Changing a minibinder against a starvation-inducible DNA-binding protein

The target, a starvation-inducible DNA-binding protein from Bacteroidota: MKTNIGINEAGRKAVSDELAKLLADEFILYTKTRNAHWNIEGADFHTVHVFFESQYQQLEEVVDGVAERMRKIGHYAPATLTQFLQLTHLTEKLENGNNSQGYIKELLADHESIIMFLRGNITPFAEKYQDMGSSDYLTQLLETHEEMAWMLRAHLTK

The starting design, a 65-residue minibinder: SKHHYSDKELIAFLFKGFKAYMSPDRDFTRRILAEFQEYAAETASPIHLEIVNNVIEDLEEALAR

Predicted starting complex, target first:
């Protein structure tokens, strides 16, 4: 299977390696957001239960989009839980208690980690690896995660 | 009169708040701020009120710049 899209193989491989790390992080964040949805307790249960559902539904689309981006540049996406755990920079921690504030703070930190990863790759994808398409894709994801992070912050008590 | 959004309607309202927060159009931002302030004054939900007040603070900050 040979991809001829105006990016050399070394560049496509470098972009693909970073997208694999991103995919792992997105999948772990998706799983953690589902965990928050399943296990939330407290007076705000109904509000945050619905909210976490809306966020994991967005993340489901993000996961699919990242994997599809890898396919578009001629690489297979990693697709096993073992691979995701090996690649992710996120942690799977059990928080004490099942209250909204604990889940929201943890998920927010994970979104912020992904936001920093995306910012760090946008310019190199375009300039170092000559992949403006993937750089633009990361920019769109950055805006999505900034929105999702802002929505999480709106649910934090002050 | 009291007004109550469902939790799904609140999420849609928050997306509108985010668009206003990011908008360079100050008149749009002022209109959306007024909508949030109206809901804050009318809602009986202390949970929605706390969330909406967070958005109001953000919109006021955006207009102060």
């Amino acid at each position: 299977m040979k991809t001829n899209i105006g990016i050399n193989e070394a560049g496509r491989k470098a972009v693909s390696d970073e997208l694999a790390k991103l995919l792992a992080d997105e999948f772990i964040l998706y799983t953690k957001t589902r965990n928050a949805h399943w296990n939330i307790e407290g007076a705000d249960f109904h509000t945050v239960h619905v909210f976490f559902e809306s966020q994991y539904q967005q993340l489901e689309e993000v996961v699919d989009g990242v994997a599809e981006r890898m396919r578009k540049i001629g690489h297979y996406a990693p697709a096993t839980l073992t691979q995701f755990l090996q690649l992710t920079h996120l942690t799977e921690k059990l928080e004490n208690g099942n209250n909204s504030q604990g889940y929201i703070k943890e998920l927010l930190a994970d979104h912020e980690s992904i936001i920093m990863f995306l910012r760090g790759n946008i310019t190199p994808f375009a300039e170092k690896y000559q992949d403006m398409g993937s750089s633009d894709y990361l920019t769109q994801l950055l805006e999505t995660h900034e929105e999702m992070a802002w929505m999480l912050r709106a649910h934090l008590t002050k | 009169s009291k007004h109550h959004y469902s939790d799904k309607e609140l999420i849609a309202f928050l997306f509108k708040g985010f668009k206003a927060y990011m908008s360079p159009d100050r008149d749009f931002t002022r209109r959306i701020l007024a909508e949030f302030q109206e809901y804050a004054a009318e809602t009986a939900s202390p949970i929605h009120l706390e969330i909406v007040n967070n958005v109001i603070e953000d919109l006021e900050e955006a207009l102060a710049r």

The site joins two stretches of the target, roughly A43 to Q58 and E143 to the terminal K158. Nonpolar surface from V50, F51, W150, M151 and A154 lies beside the acidic E143, E146 and E147. The binder meets it with helices 1 and 3. Nothing here is measured in the lab: the structures and the effect of every change are computed. Each trial alters the working design, the best so far, and is compared with it.

1. G to P at position 17, in binder helix 1, makes the modelled interaction much weaker. Glycine only grazes the target's W150, and the proline variant cannot be placed reliably on the target. Proline lacks the backbone NH that a helix needs, so it probably distorts helix 1. The starting sequence remains the working design.

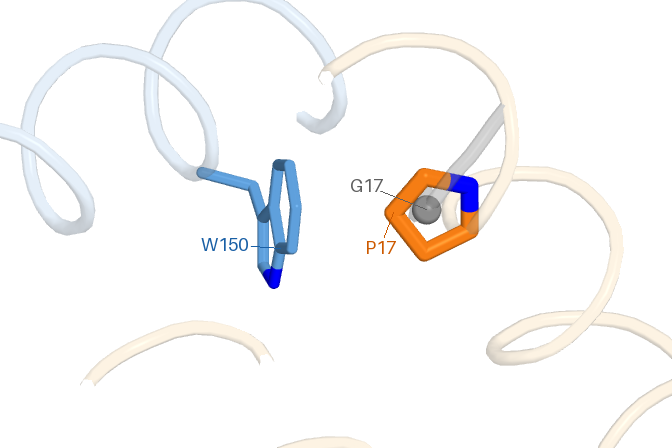
G to P at position 17 near the target's W150, with the variant laid onto the earlier pose, the old side chain in gray, the new in orange and the target in blue. Here and below, any dashes link polar atoms that lie close in one sampled model; the text counts only contacts that most of the models share.

2. V to A at position 55, in helix 3, comes out ahead in the prediction. Both residues rest against the target's W150, so the contacts alone do not explain the gain. Alanine suits a helix better than branched valine does, and its smaller size may let the binder settle around the indole ring. A55 enters the working design.

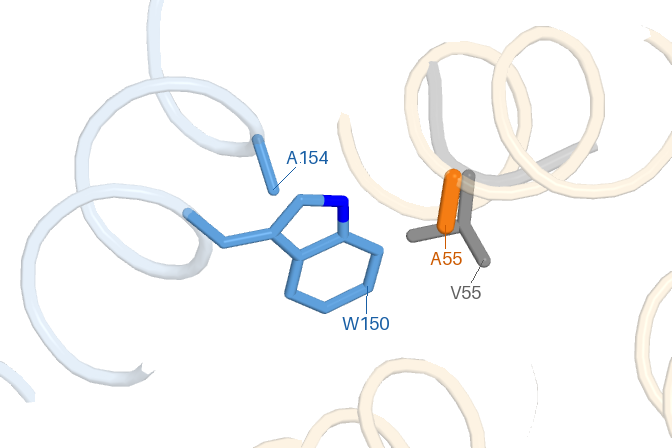
V to A at position 55, with the target's W150 and A154.

3. D to V at position 7, in helix 1, is strongly disfavored by the calculation. The aspartate hydrogen-bonds to the target's T47 and lies against T47 and V50. With valine, no dependable complex emerges. A nonpolar side chain cannot make that bond, which may be what locates this end of the helix. D7 stays.

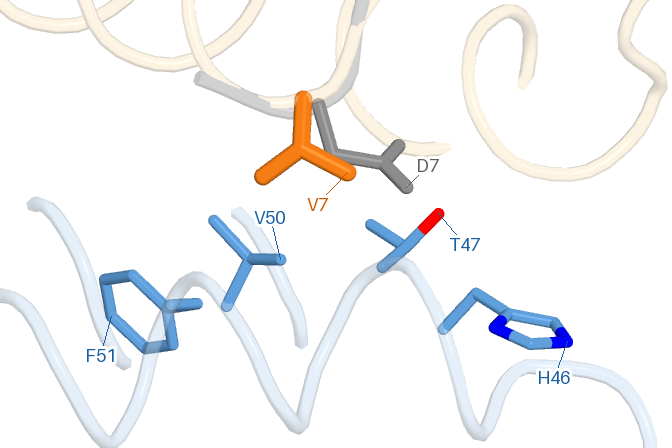
D to V at position 7, superimposed on the earlier pose, with the target's H46, T47, V50 and F51.

4. F to Y at position 15, together with I to F at position 51, gives a far lower predicted affinity. Before the changes, F15 in helix 1 covers the target's E147 and M151, and I51 in helix 3 meets A154 and H155. Afterward the binder's placement is uncertain. Both changes add bulk and could crowd the interface, but this trial cannot separate them. Neither is kept.

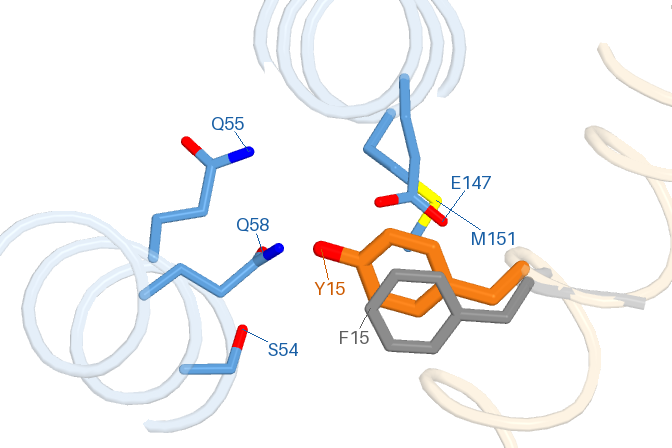
F to Y at position 15, overlaid on the earlier pose, with the target's S54, Q55, Q58, E147 and M151.

5. With F to Q at position 18, in helix 1, the modelled interaction gets much weaker. The phenyl ring spans the target's E146, E147 and W150, whereas the glutamine variant finds no convincing position. A flexible polar chain is probably a poor substitute for a broad nonpolar face beside tryptophan. F18 is retained.

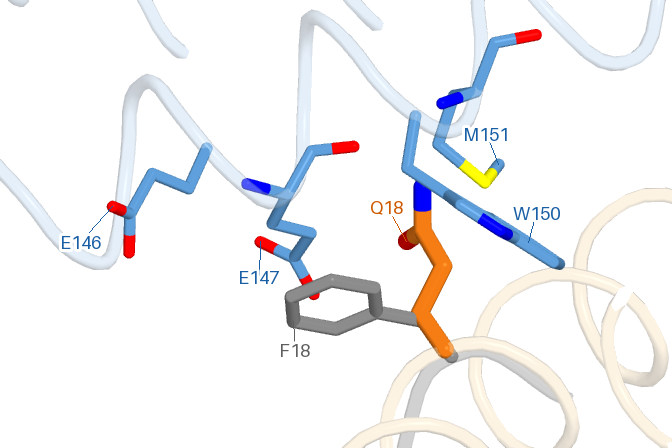
F to Q at position 18, laid onto the earlier pose, with the target's E146, E147, W150 and M151.

6. M to K at position 22, with S to N at position 45, is favored by the calculation. In helix 1, M22 has no lasting contact with the target, while K22 forms a salt bridge to its E146. Position 45, in a loop, makes no consistent contact as either residue. The changes arrive together, so neither the lysine nor its bridge can be given the credit. Both are carried forward.

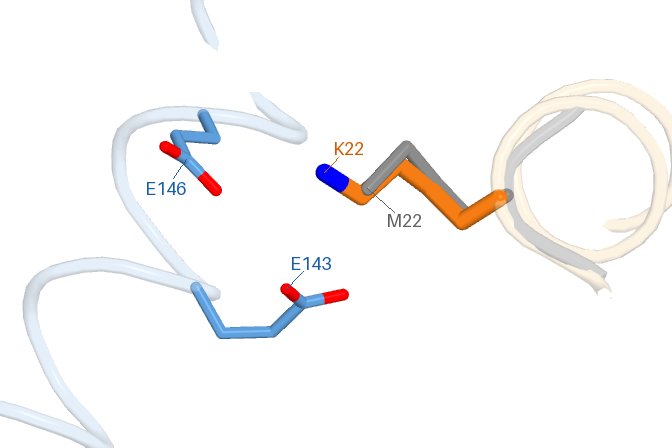
M to K at position 22, with the target's E143 and E146.

7. G to W at position 17 comes out far behind in the prediction. Glycine's slight contact with the target's W150 gives way to a complex that cannot be modelled with confidence. There may simply be no room for a large ring. Taken with the proline result, this suggests that the position needs both a small residue and an undisturbed helix. Glycine stays.

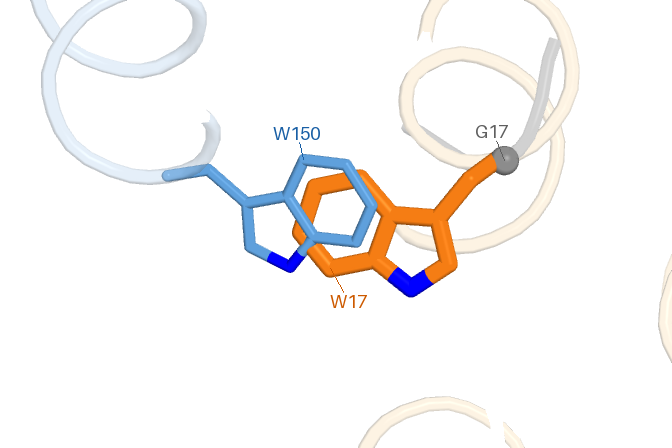
G to W at position 17, superimposed on the earlier pose, with the target's W150.

8. For N to D at position 54, in helix 3, predicted affinity is much lower. Asparagine hydrogen-bonds to the target's backbone at A154 and L156. Aspartate still touches A154 and K158, and even gains a salt bridge to K158, but loses both backbone bonds. The likely reason is that an amide can donate hydrogen bonds to carbonyls at the end of the target's helix, while a carboxylate cannot. N54 remains.

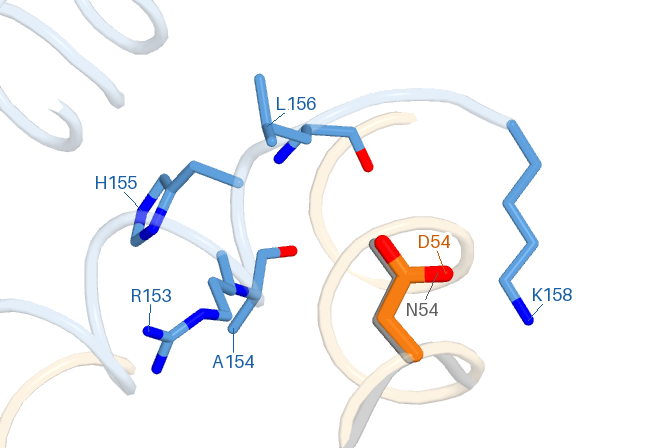
N to D at position 54, with the target's R153, A154, H155, L156 and K158.

9. F to K at position 15 makes the modelled interaction stronger. Lysine lies along the target's E147 and M151, as phenylalanine did. Elsewhere, the binder's I11 now reaches M151 and its D58 rests against W150. Lysine's flexible chain may allow a closer fit, and its charge suits the acidic surroundings, although no salt bridge appears. K15 joins the working design.

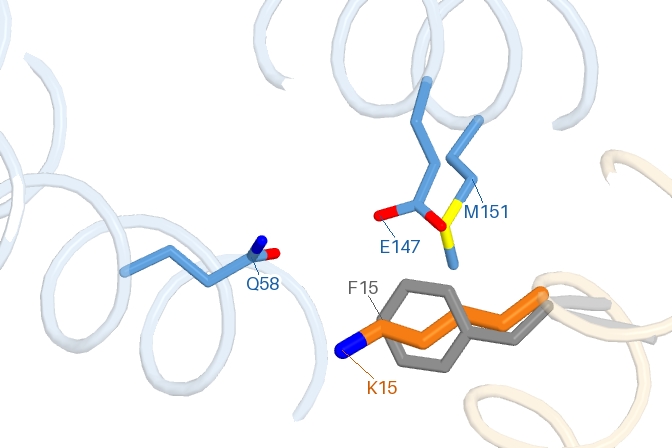
F to K at position 15, with the target's Q58, E147 and M151.

10. E to L at position 57, in helix 3, leaves predicted affinity about the same. Glutamate lies against the target's K158 and forms a salt bridge with it, while leucine only brushes that residue. The bridge seems to contribute little, perhaps because it involves a mobile, water-exposed chain end. The working design keeps E57.

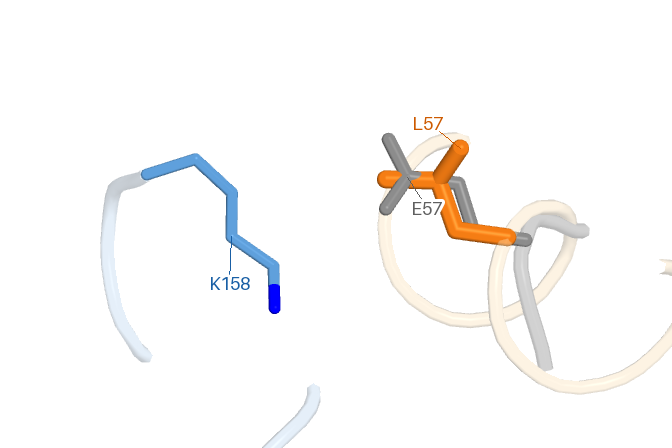
E to L at position 57, with the target's K158.

11. Y to A at position 21, combined with A to R at position 55, is heavily disfavored by the calculation. Y21 in helix 1 and A55 in helix 3 both touch the target's W150, and the variant has no reliable placement. Removing the ring could uncover W150, and arginine could crowd it; either or both may be responsible. Both changes are dropped.

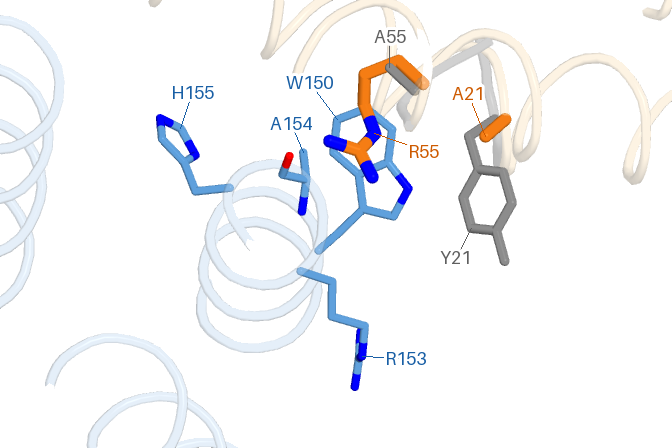
Y to A at position 21 and A to R at position 55, overlaid on the earlier pose, with the target's W150, R153, A154 and H155.

12. K to R at position 15 comes out about level in the prediction. Arginine keeps the contacts with the target's E147 and M151. The binder's D58 no longer rests against W150, at no evident cost, so that contact is unlikely to explain trial 9 by itself. Either long, positive side chain appears to serve here, and lysine stays.

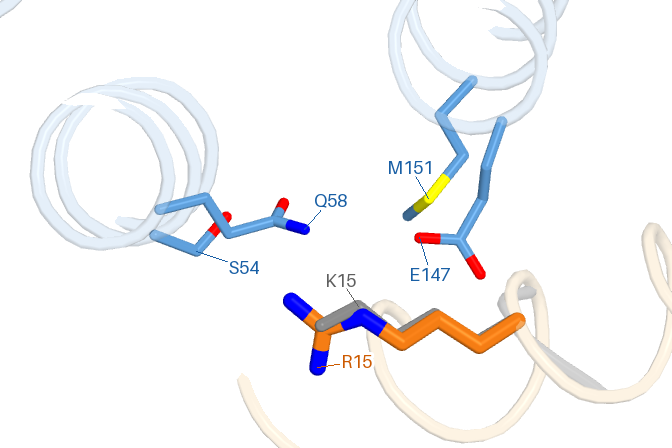
K to R at position 15, with the target's S54, Q58, E147 and M151.

13. After I to Y at position 51, the modelled interaction is much weaker. Isoleucine fits against the target's A154 and H155. Tyrosine keeps H155, leaves A154, touches T47 and hydrogen-bonds to D44. Meanwhile the binder's I11 loses contact with M151, and L14 and D58 no longer rest against W150. The larger ring seems to prop the surfaces apart, which might also apply to phenylalanine in trial 4. I51 is retained.

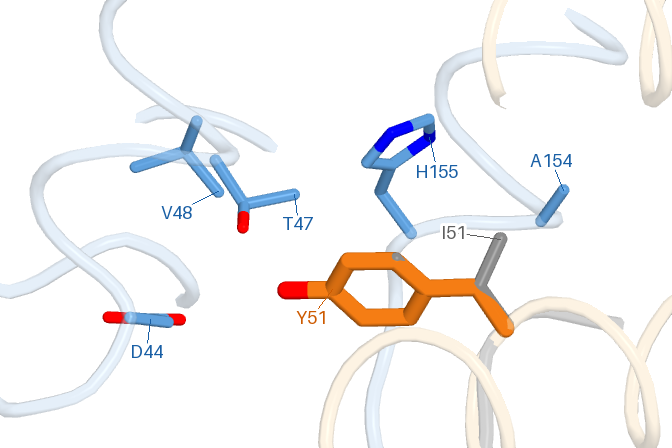
I to Y at position 51, with the target's D44, T47, V48, A154 and H155.

14. K to Y at position 8, in helix 1, makes no real difference to the modelled interaction. Lysine just skims the target's V50, while tyrosine makes fuller contact with it, and the binder's K22 gains a salt bridge to E143. These additions may be too peripheral to matter. The working design is unchanged.

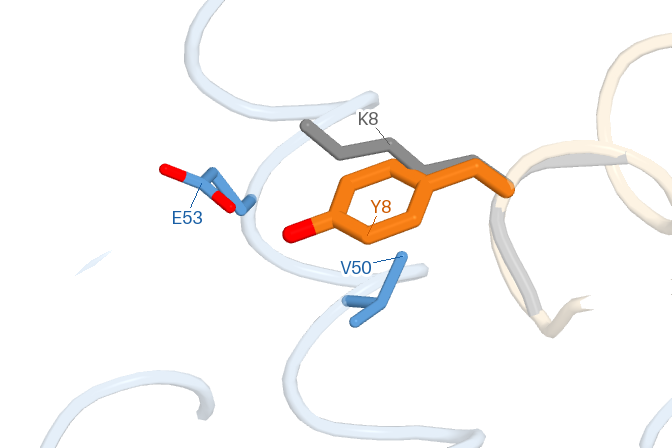
K to Y at position 8, with the target's V50 and E53.

15. L to R at position 14, in helix 1, lowers predicted affinity sharply. Leucine sits against the target's W150 and M151, in the nonpolar middle of the site, and the arginine variant yields no trustworthy complex. Burying a long, charged side chain here would probably be costly both in space and in lost hydration. L14 stays.

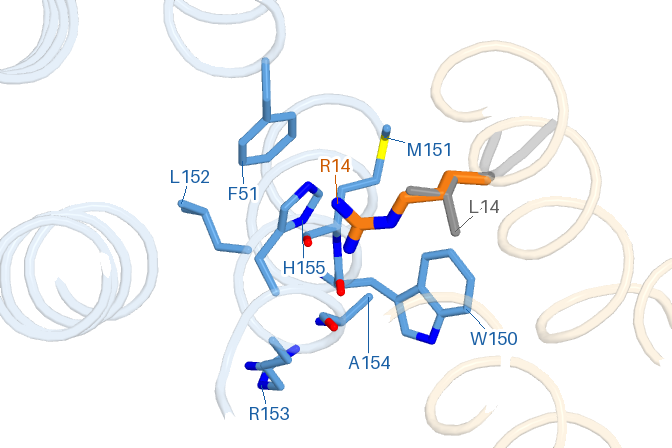
L to R at position 14, laid onto the earlier pose, with the target's F51, W150, M151 and A154 among the residues drawn.

16. For K to E at position 22, the calculation has no clear preference. The salt bridge to the target's E146 disappears, and the new glutamate sits near the like-charged E143. That even a charge reversal is tolerated suggests an exposed position, and argues against the bridge as the source of the gain in trial 6. The contacts leave that gain unexplained. K22 remains.

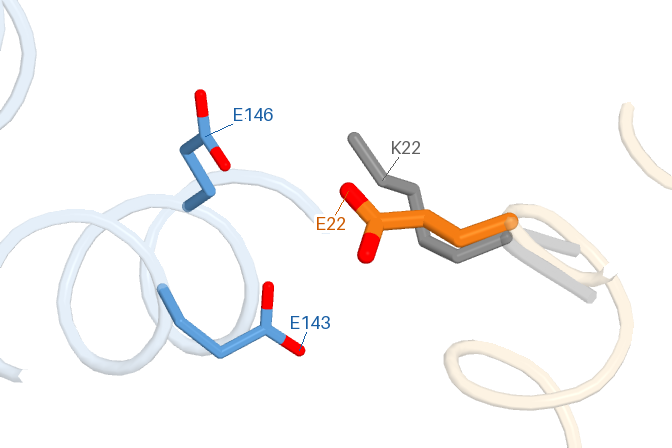
K to E at position 22, with the target's E143 and E146.

17. L to R at position 14, paired with K to H at position 22, falls far behind in the prediction. Beforehand, L14 touches the target's W150 and M151, and K22 bridges to E146; afterward the binder cannot be placed with confidence. Arginine alone has a similar effect in trial 15, so it is enough to account for the result, and histidine's own effect is unknown. Neither change is adopted.

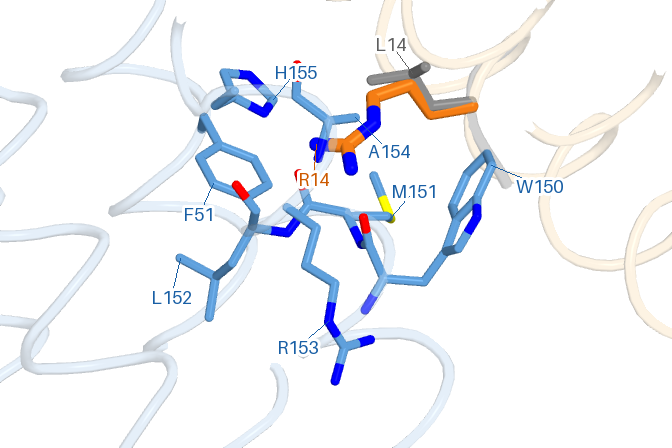
L to R at position 14, superimposed on the earlier pose, with the target's F51, W150, M151 and A154 among the residues drawn.

The best design overall is the one from trial 9: SKHHYSDKELIAFLKKGFKAYKSPDRDFTRRILAEFQEYAAETANPIHLEIVNNAIEDLEEALAR

It carries F to K at position 15, M to K at position 22, S to N at position 45 and V to A at position 55. Its interface is modelled with confidence, and its predicted interaction is far stronger than that of the starting design.

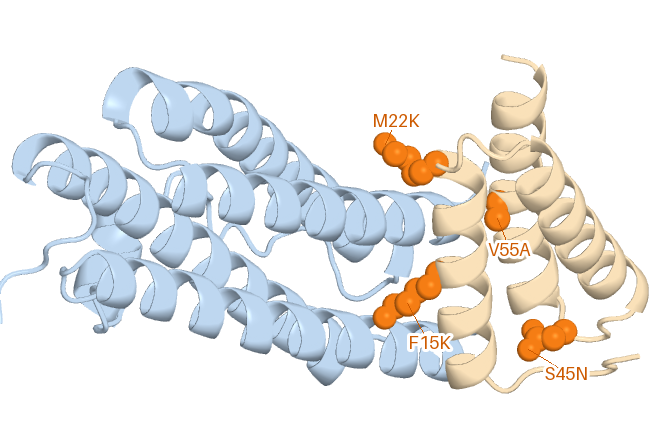
The final complex, with the target in pale blue, the binder in pale orange and the side chains that differ from the start as orange spheres.

For this target, the predictions favor a close nonpolar fit around its W150, M151 and A154. On the binder, that means leucine at 14, an aromatic ring at 18, isoleucine at 51, glycine at 17 and alanine in preference to valine at 55. I11 and Y21 also line the interface, though neither is tested alone. At 15, beside the target's E147, they favor a long, positive side chain.

They also favor two polar anchors on the binder: D7, bonded to the target's T47, and N54, bonded to its backbone at A154 and L156. Binder positions 8, 22 and 57 appear more forgiving, and salt bridges at the rim count for little. The changes to avoid, by these predictions, are proline or bulk at 17, a large ring at 51, charged or polar replacements at 14 and 18, and any that give up an anchor's hydrogen bonds.